The binder covered a mostly helical patch of an antibiotic biosynthesis monooxygenase from a candidate division Zixibacteria bacterium, along with the edge of the neighboring strands. This surface mixed exposed glutamates and basic side chains with a group of hydrophobic residues. The binder was an antibody Fv. All structures and outcomes described here came from computational prediction, and none was measured in an experiment.

Target sequence: MMIPIIIRHKVNDYTSWKTEFDAFAETRKSSGEKSYRILHPSTDPNDLVLLFEWESTEKAETFLRSPELKAAMERAGVAEEPQVEFFKQVDFGKV

Starting design: VH: EVQLQESGPSLVKPSQTLSLTCSVTGDTESVKGLSWIRKFPGNKLEYMGYISADGLTSYHPSLKSRISITRDTSKNQHYLQLSSVTTEDTATYYCANELFNYWGEGTLVTVSA VL: DIVLTQSPATLSVTPGDSVSLSCRASQSRSEILHWYQQKSHESPRLLIKYASESVSGIPSRFSGSGSGTDFTLSINSVETEDFGMYFCQQSKFFLVTFGGGTKLEIK

Heavy-chain residues carry the prefix H:, light-chain residues carry L:, and residues without a prefix belong to the target. Numbering runs sequentially along each chain and follows no antibody scheme.

In the starting model, CDR-H2 lay over Pro67 and Glu68, while CDR-H3 reached Glu58, Glu61 and Arg65. The light chain surrounded Glu61 with hydrogen bonds from L:His34, L:Tyr50 and L:Ser91, and its CDR-L3 extended across Leu64, Leu69 and Lys70 to Pro82 and Val84. Each variant was compared with the reference, meaning the best design up to that point, which at first was the starting design.

Changing H:leucine 99 to glycine in CDR-H3 was predicted to impair binding. The leucine had rested against Glu58 and Glu61, whereas glycine only grazed Arg65. L:Phe94 picked up a contact with Leu69, but this apparently did not make up for the lost packing, and glycine may also have loosened the loop. The leucine stayed.

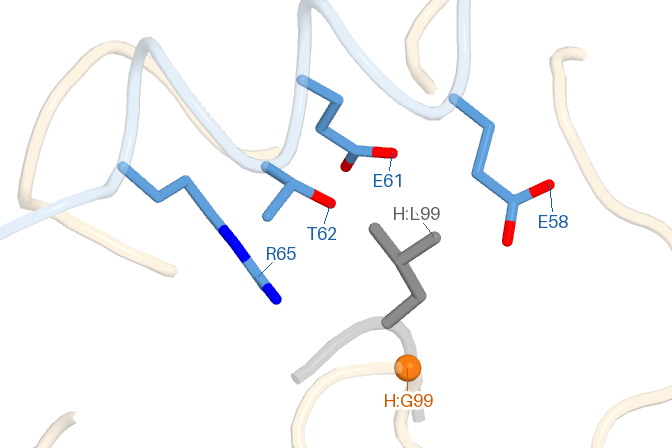
The change of H:leucine 99 to glycine is shown with Glu58, Glu61, Thr62 and Arg65, with the old side chain in gray, the new one in orange and target residues in blue. In every panel, a dashed line is a polar contact in that particular model; some don't hold up in repeat predictions, and the text doesn't count them.

With L:histidine 34 changed to proline at the end of CDR-L1, predicted affinity decreased sharply. The histidine had formed a hydrogen bond to Glu61, and the variant could not be placed on the target with any certainty. Proline cannot donate that bond and may have distorted the local backbone, although no reliable structure was available to confirm either explanation.

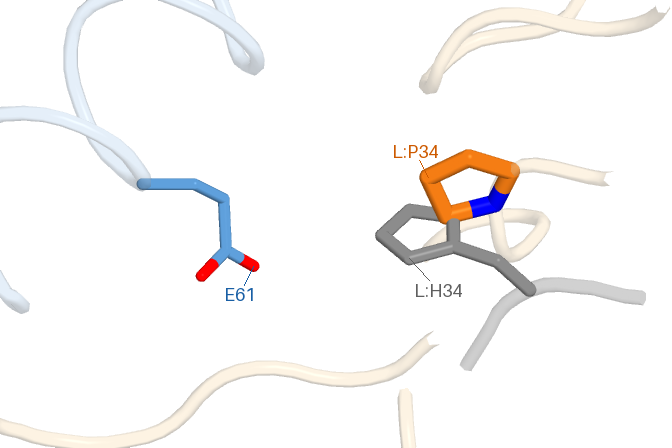
The change of L:histidine 34 to proline is shown with Glu61.

The variant taking H:threonine 57 to serine in CDR-H2 was predicted to bind about as tightly as the reference. Both side chains made only glancing contact with Pro67, so the threonine's methyl group seemed to contribute little. The change was not kept.

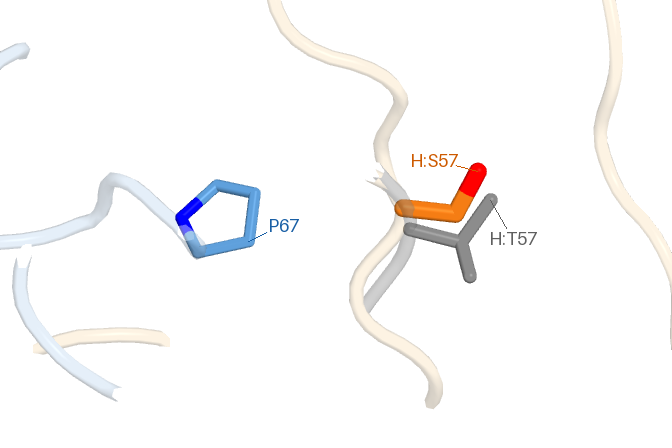
The change of H:threonine 57 to serine is shown with Pro67.

Changing L:tyrosine 50 to phenylalanine in CDR-L2 gave a design expected to be a weaker binder. Tyrosine had lain against Thr57, Glu58 and Glu61 and donated a hydrogen bond to Glu61. Phenylalanine still covered Thr57 and Glu58 but lost its hold on Glu61. Since the two residues differ only by a hydroxyl, that group appeared to be what tied the ring to the glutamate.

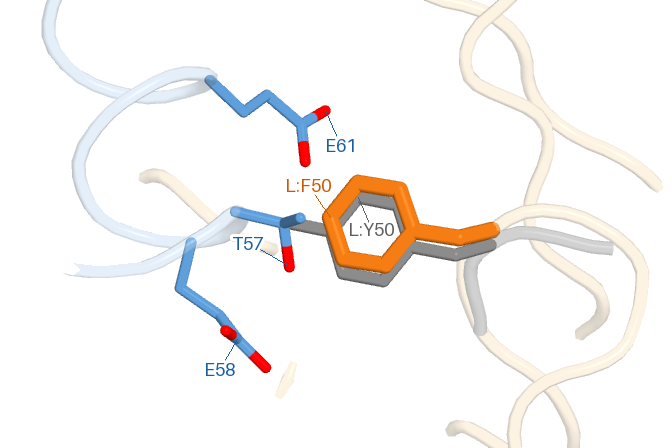
The change of L:tyrosine 50 to phenylalanine is shown with Thr57, Glu58 and Glu61.

When the change was L:tyrosine 50 to glycine, the variant was predicted to bind more weakly. Glycine made no lasting contact with the target. The hydrogen bond from L:Ser91 to Glu61 also disappeared, as did the packing of H:Phe100 against Arg65, suggesting that the ring helped to steady its surroundings. Both replacements had given up the interaction with Glu61, and the tyrosine was retained.

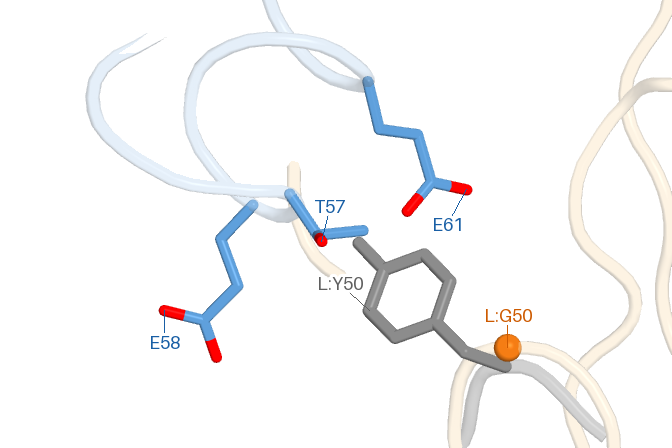
The change of L:tyrosine 50 to glycine is shown with Thr57, Glu58 and Glu61.

Changing H:aspartate 54 to alanine in CDR-H2 left predicted affinity essentially unchanged. The aspartate had sat close to Glu68, pairing two negative charges. Alanine removed that pairing and only brushed Glu68, while L:Phe94 gained a contact with Leu69. Any repulsion was probably mild, perhaps because water screened it, and the reference stood.

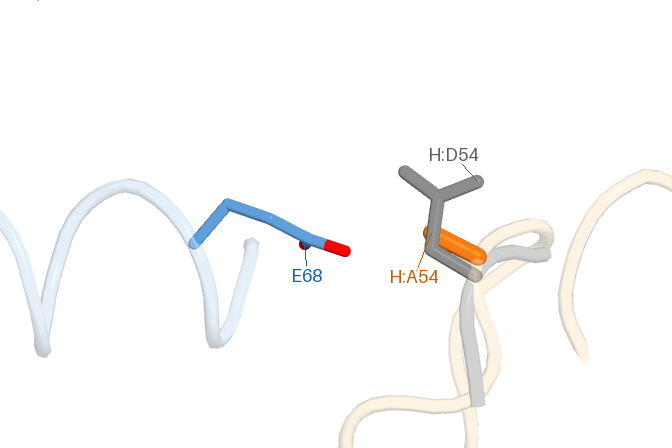
The change of H:aspartate 54 to alanine is shown with Glu68.

The variant with H:aspartate 54 changed to threonine was expected to be neither a stronger nor a weaker binder. Threonine replaced the like-charge pairing with a hydrogen bond and packing against Glu68. This looked like better chemistry, but a bond to an exposed carboxylate competes with water and may yield little net gain. The position seemed tolerant, and aspartate remained.

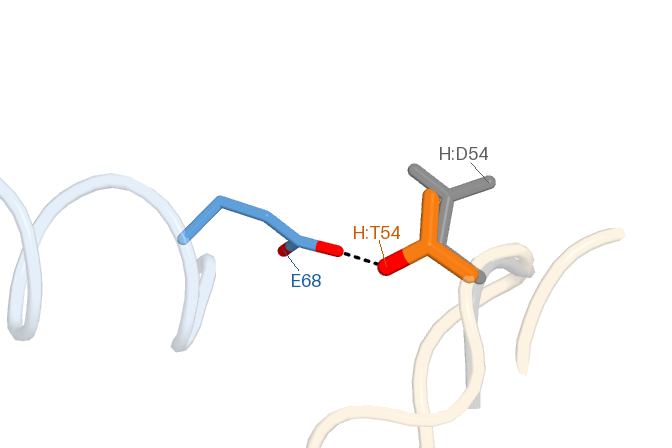
The change of H:aspartate 54 to threonine is shown with Glu68.

Changing H:leucine 56 to tryptophan in CDR-H2 was predicted to impair binding severely. Leucine had fitted against Pro67 and Glu68, while the tryptophan variant yielded no trustworthy arrangement of the complex. The indole may have been too bulky for a loop lying so close to the helix, though no specific clash could be established.

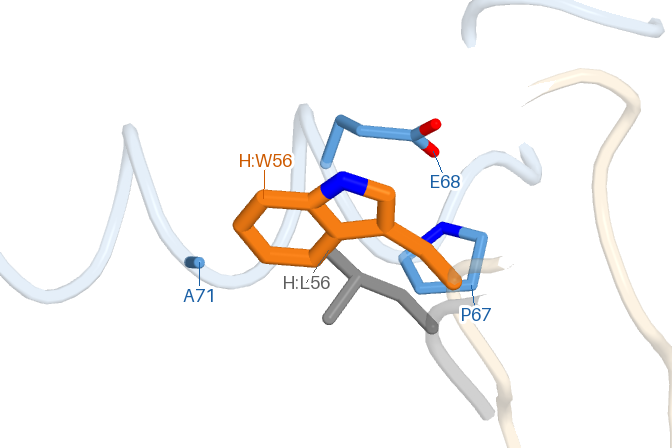
The change of H:leucine 56 to tryptophan is shown with Pro67, Glu68 and Ala71.

Predicted affinity decreased when H:serine 52, also in CDR-H2, was changed to arginine. The serine had touched Pro67 and formed a hydrogen bond to Glu68. Arginine made a salt bridge with Glu68 but gave up the Pro67 contact, and L:Ser91 gained packing against Glu61. Meanwhile H:Tyr50 came away from Pro67, H:Leu56 from Glu68 and H:Phe100 from Arg65. The long side chain seemed to win its ion pair at the expense of the heavy chain's close fit, so serine was kept.

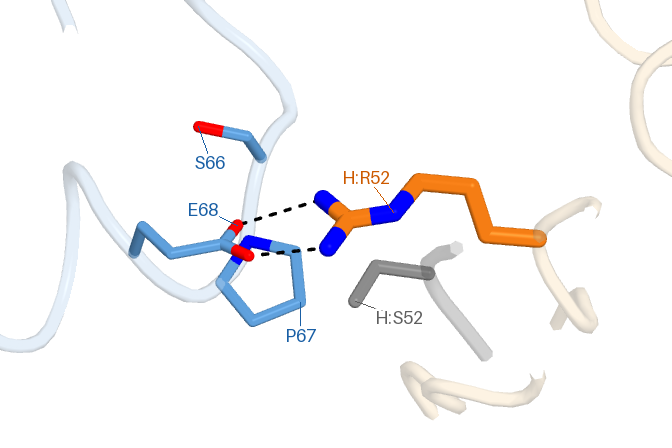
The change of H:serine 52 to arginine is shown with Ser66, Pro67 and Glu68.

The variant changing L:histidine 34 to aspartate was predicted to bind far more weakly. As with proline, no dependable model of the complex emerged. Aspartate would have put a negative charge where histidine had bonded to Glu61. The two replacements were chemically very different, and their shared lack of a hydrogen-bond donor suggested that Glu61 needed one here.

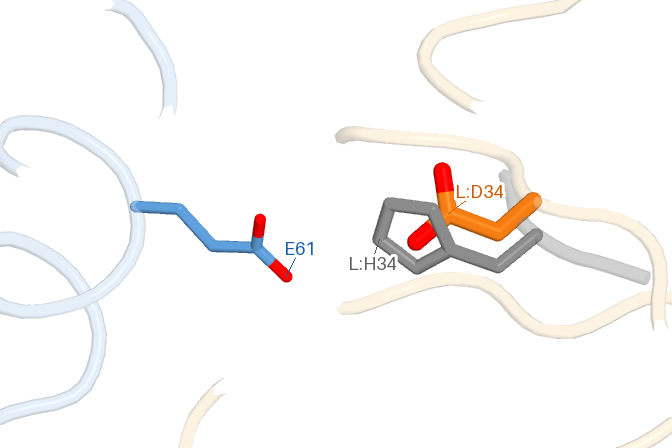
The change of L:histidine 34 to aspartate is shown with Glu61.

Changing H:leucine 56 to asparagine was predicted to have little effect on binding. Asparagine preserved the packing against Pro67 and Glu68 and added a hydrogen bond to Glu68. Taken with the tryptophan result, this suggested that size mattered more than polarity at this position. With no clear gain, leucine stayed in the reference.

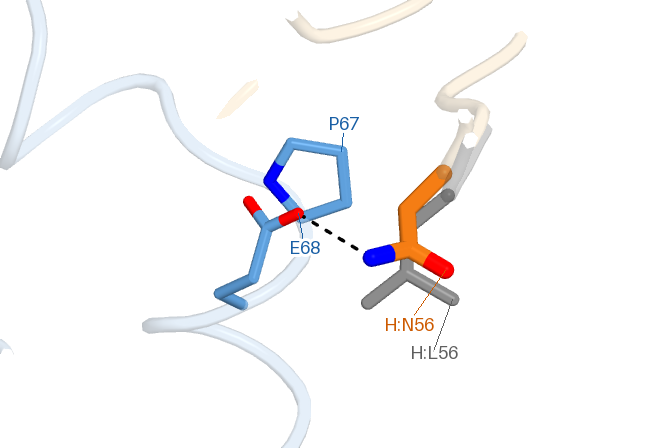
The change of H:leucine 56 to asparagine is shown with Pro67 and Glu68.

With H:glutamate 98 changed to asparagine in CDR-H3, predicted affinity stayed about level. The glutamate had been linked to Arg65 through a backbone hydrogen bond, which asparagine maintained while adding a hydrogen bond to Thr62. The negative charge therefore seemed dispensable in this reference, but the change offered no advantage and was not adopted.

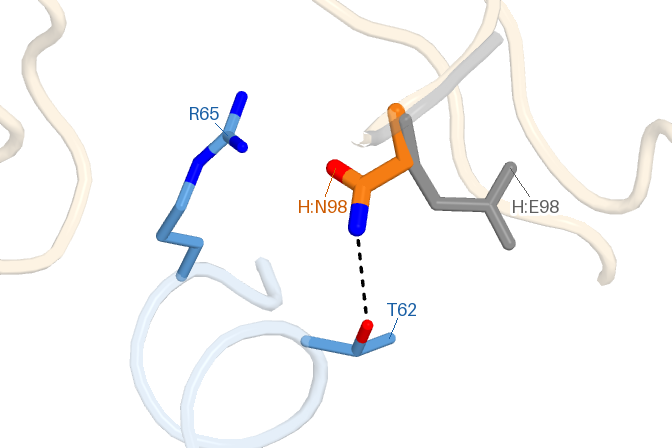
The change of H:glutamate 98 to asparagine is shown with Thr62 and Arg65.

Changing L:phenylalanine 94 to tryptophan in CDR-L3 was predicted to improve binding. Phenylalanine had leaned on Lys70 alone. Tryptophan spread across Arg65, Leu69, Lys70 and Met73, and its backbone formed a hydrogen bond with the backbone of Leu64. Nearby, L:Lys92 gained packing and a hydrogen bond with Gln83, and L:Phe93 reached Ile7. The larger ring probably suited a surface formed by hydrophobic residues and the aliphatic stems of basic ones, seating the whole loop more closely. This variant became the reference.

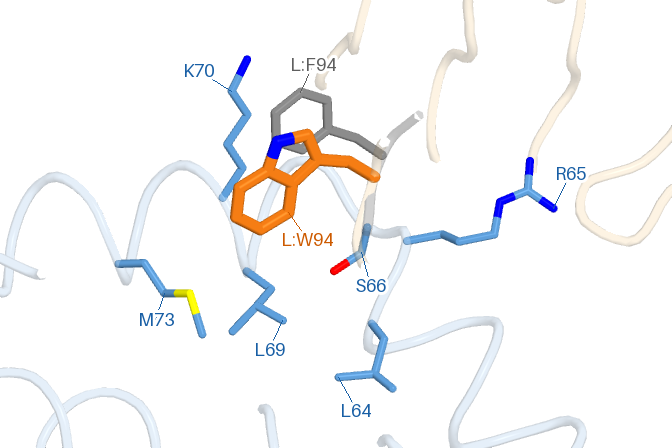
The change of L:phenylalanine 94 to tryptophan is shown with Leu64, Arg65, Ser66, Leu69, Lys70 and Met73.

Changing H:phenylalanine 100 to serine in CDR-H3 gave a design expected to be a stronger binder than the reference carrying L:Trp94. The phenylalanine had lain against Arg65, whereas serine had no persistent target contact. Other residues engaged Arg65 instead: framework H:Tyr47 formed a hydrogen bond, H:Leu99 packed against it, and H:Glu98 traded its backbone hydrogen bond for a salt bridge. The salt bridge between L:Lys49 and Glu58 was lost. Removing the ring plausibly let the arginine settle among better partners, making the benefit indirect. The new reference carried both H:Ser100 and L:Trp94.

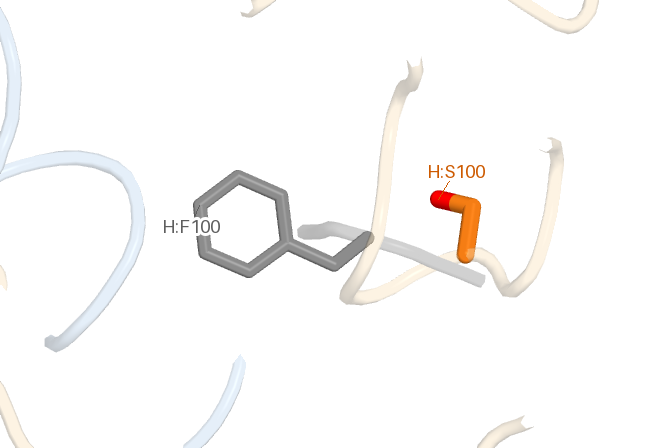
The change of H:phenylalanine 100 to serine is shown with the old binder laid onto the new pose and no target residue near enough to be drawn.

When H:serine 58 in CDR-H2 was changed to aspartate, predicted affinity decreased greatly. Aspartate kept the serine's contact with Pro67 and added a salt bridge with Lys70. Elsewhere, L:Arg29 formed a hydrogen bond to Gln83 and L:Lys49 regained its salt bridge with Glu58. However, H:Ser52 lost Pro67, L:Trp94 lost Arg65, and L:Glu31 came close to the like-charged Glu85. These scattered shifts suggested a less favorable seating of the binder, though they did not fully explain so large a drop. Serine was retained.

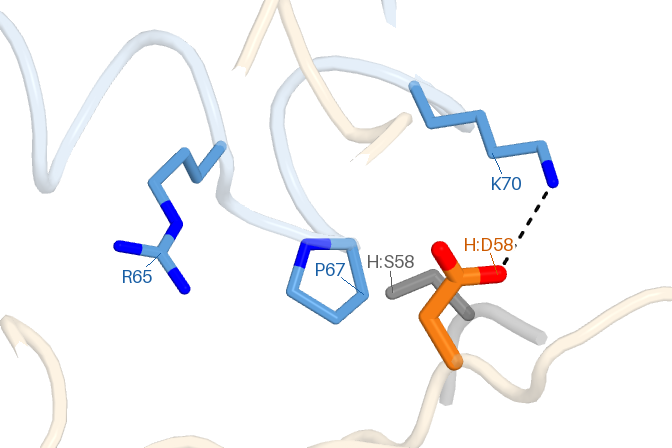
The change of H:serine 58 to aspartate is shown with Arg65, Pro67 and Lys70.

The variant with L:serine 52 changed to aspartate in CDR-L2 was predicted to bind about as well as the reference. Neither residue engaged the target consistently, so the added charge presumably had little to act on. The change was not carried forward.

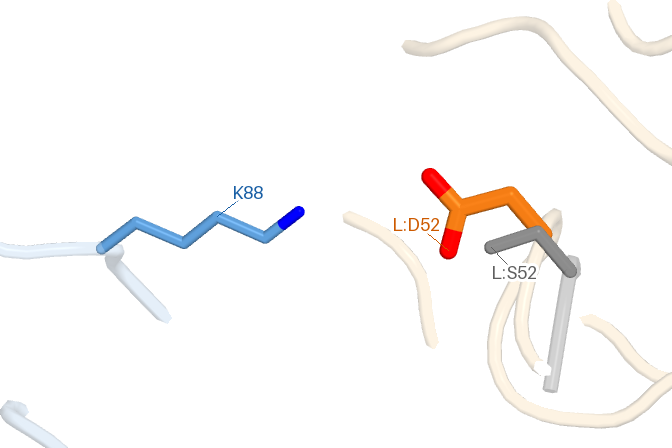
The change of L:serine 52 to aspartate is shown with Lys88.

The best design overall differed from the start by two changes, L:phenylalanine 94 to tryptophan and H:phenylalanine 100 to serine. It was predicted to bind far more tightly than the starting design, and its interface was modelled with confidence.

Final design: VH: EVQLQESGPSLVKPSQTLSLTCSVTGDTESVKGLSWIRKFPGNKLEYMGYISADGLTSYHPSLKSRISITRDTSKNQHYLQLSSVTTEDTATYYCANELSNYWGEGTLVTVSA VL: DIVLTQSPATLSVTPGDSVSLSCRASQSRSEILHWYQQKSHESPRLLIKYASESVSGIPSRFSGSGSGTDFTLSINSVETEDFGMYFCQQSKFWLVTFGGGTKLEIK

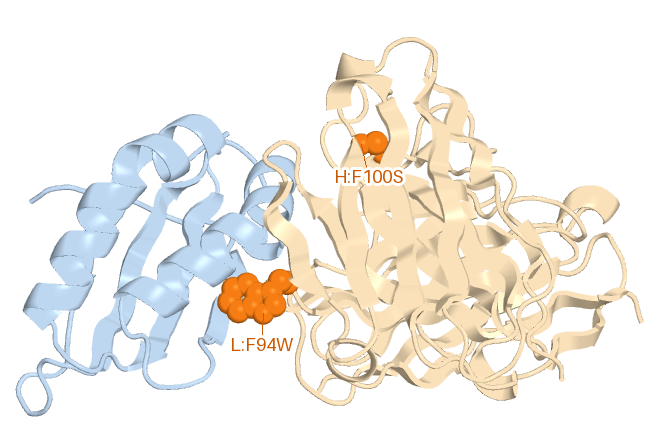
The whole final complex is shown with the target in pale blue, the binder in pale orange and the side chains that differ from the start as orange spheres.

The predictions favored a binder built around Glu61, Arg65 and the adjacent hydrophobic surface. Glu61 called for hydrogen-bond donors, particularly L:His34 and the hydroxyl of L:Tyr50, supported by L:Ser91 and aliphatic packing from H:Leu99. Arg65 was best served by a small residue at H:100, which appeared to leave room for H:Glu98 and H:Tyr47 to meet it. The surface around Leu64, Leu69 and Met73 suited large aromatics, with tryptophan preferred at L:94 and L:Phe93, which was never varied, continuing the packing toward Ile7 and Val84.

Over Pro67 and Glu68, the models favored compact side chains: serine at H:52 and H:58, and something the size of leucine or asparagine at H:56. The modest substitutions tried at H:54, H:57 and L:52 made little predicted difference, as did extra hydrogen bonds to Glu68. The predictions argued against removing donors or packing around Glu61, adding bulk in CDR-H2, and introducing salt bridges to Glu68 or Lys70 at the cost of the surrounding fit.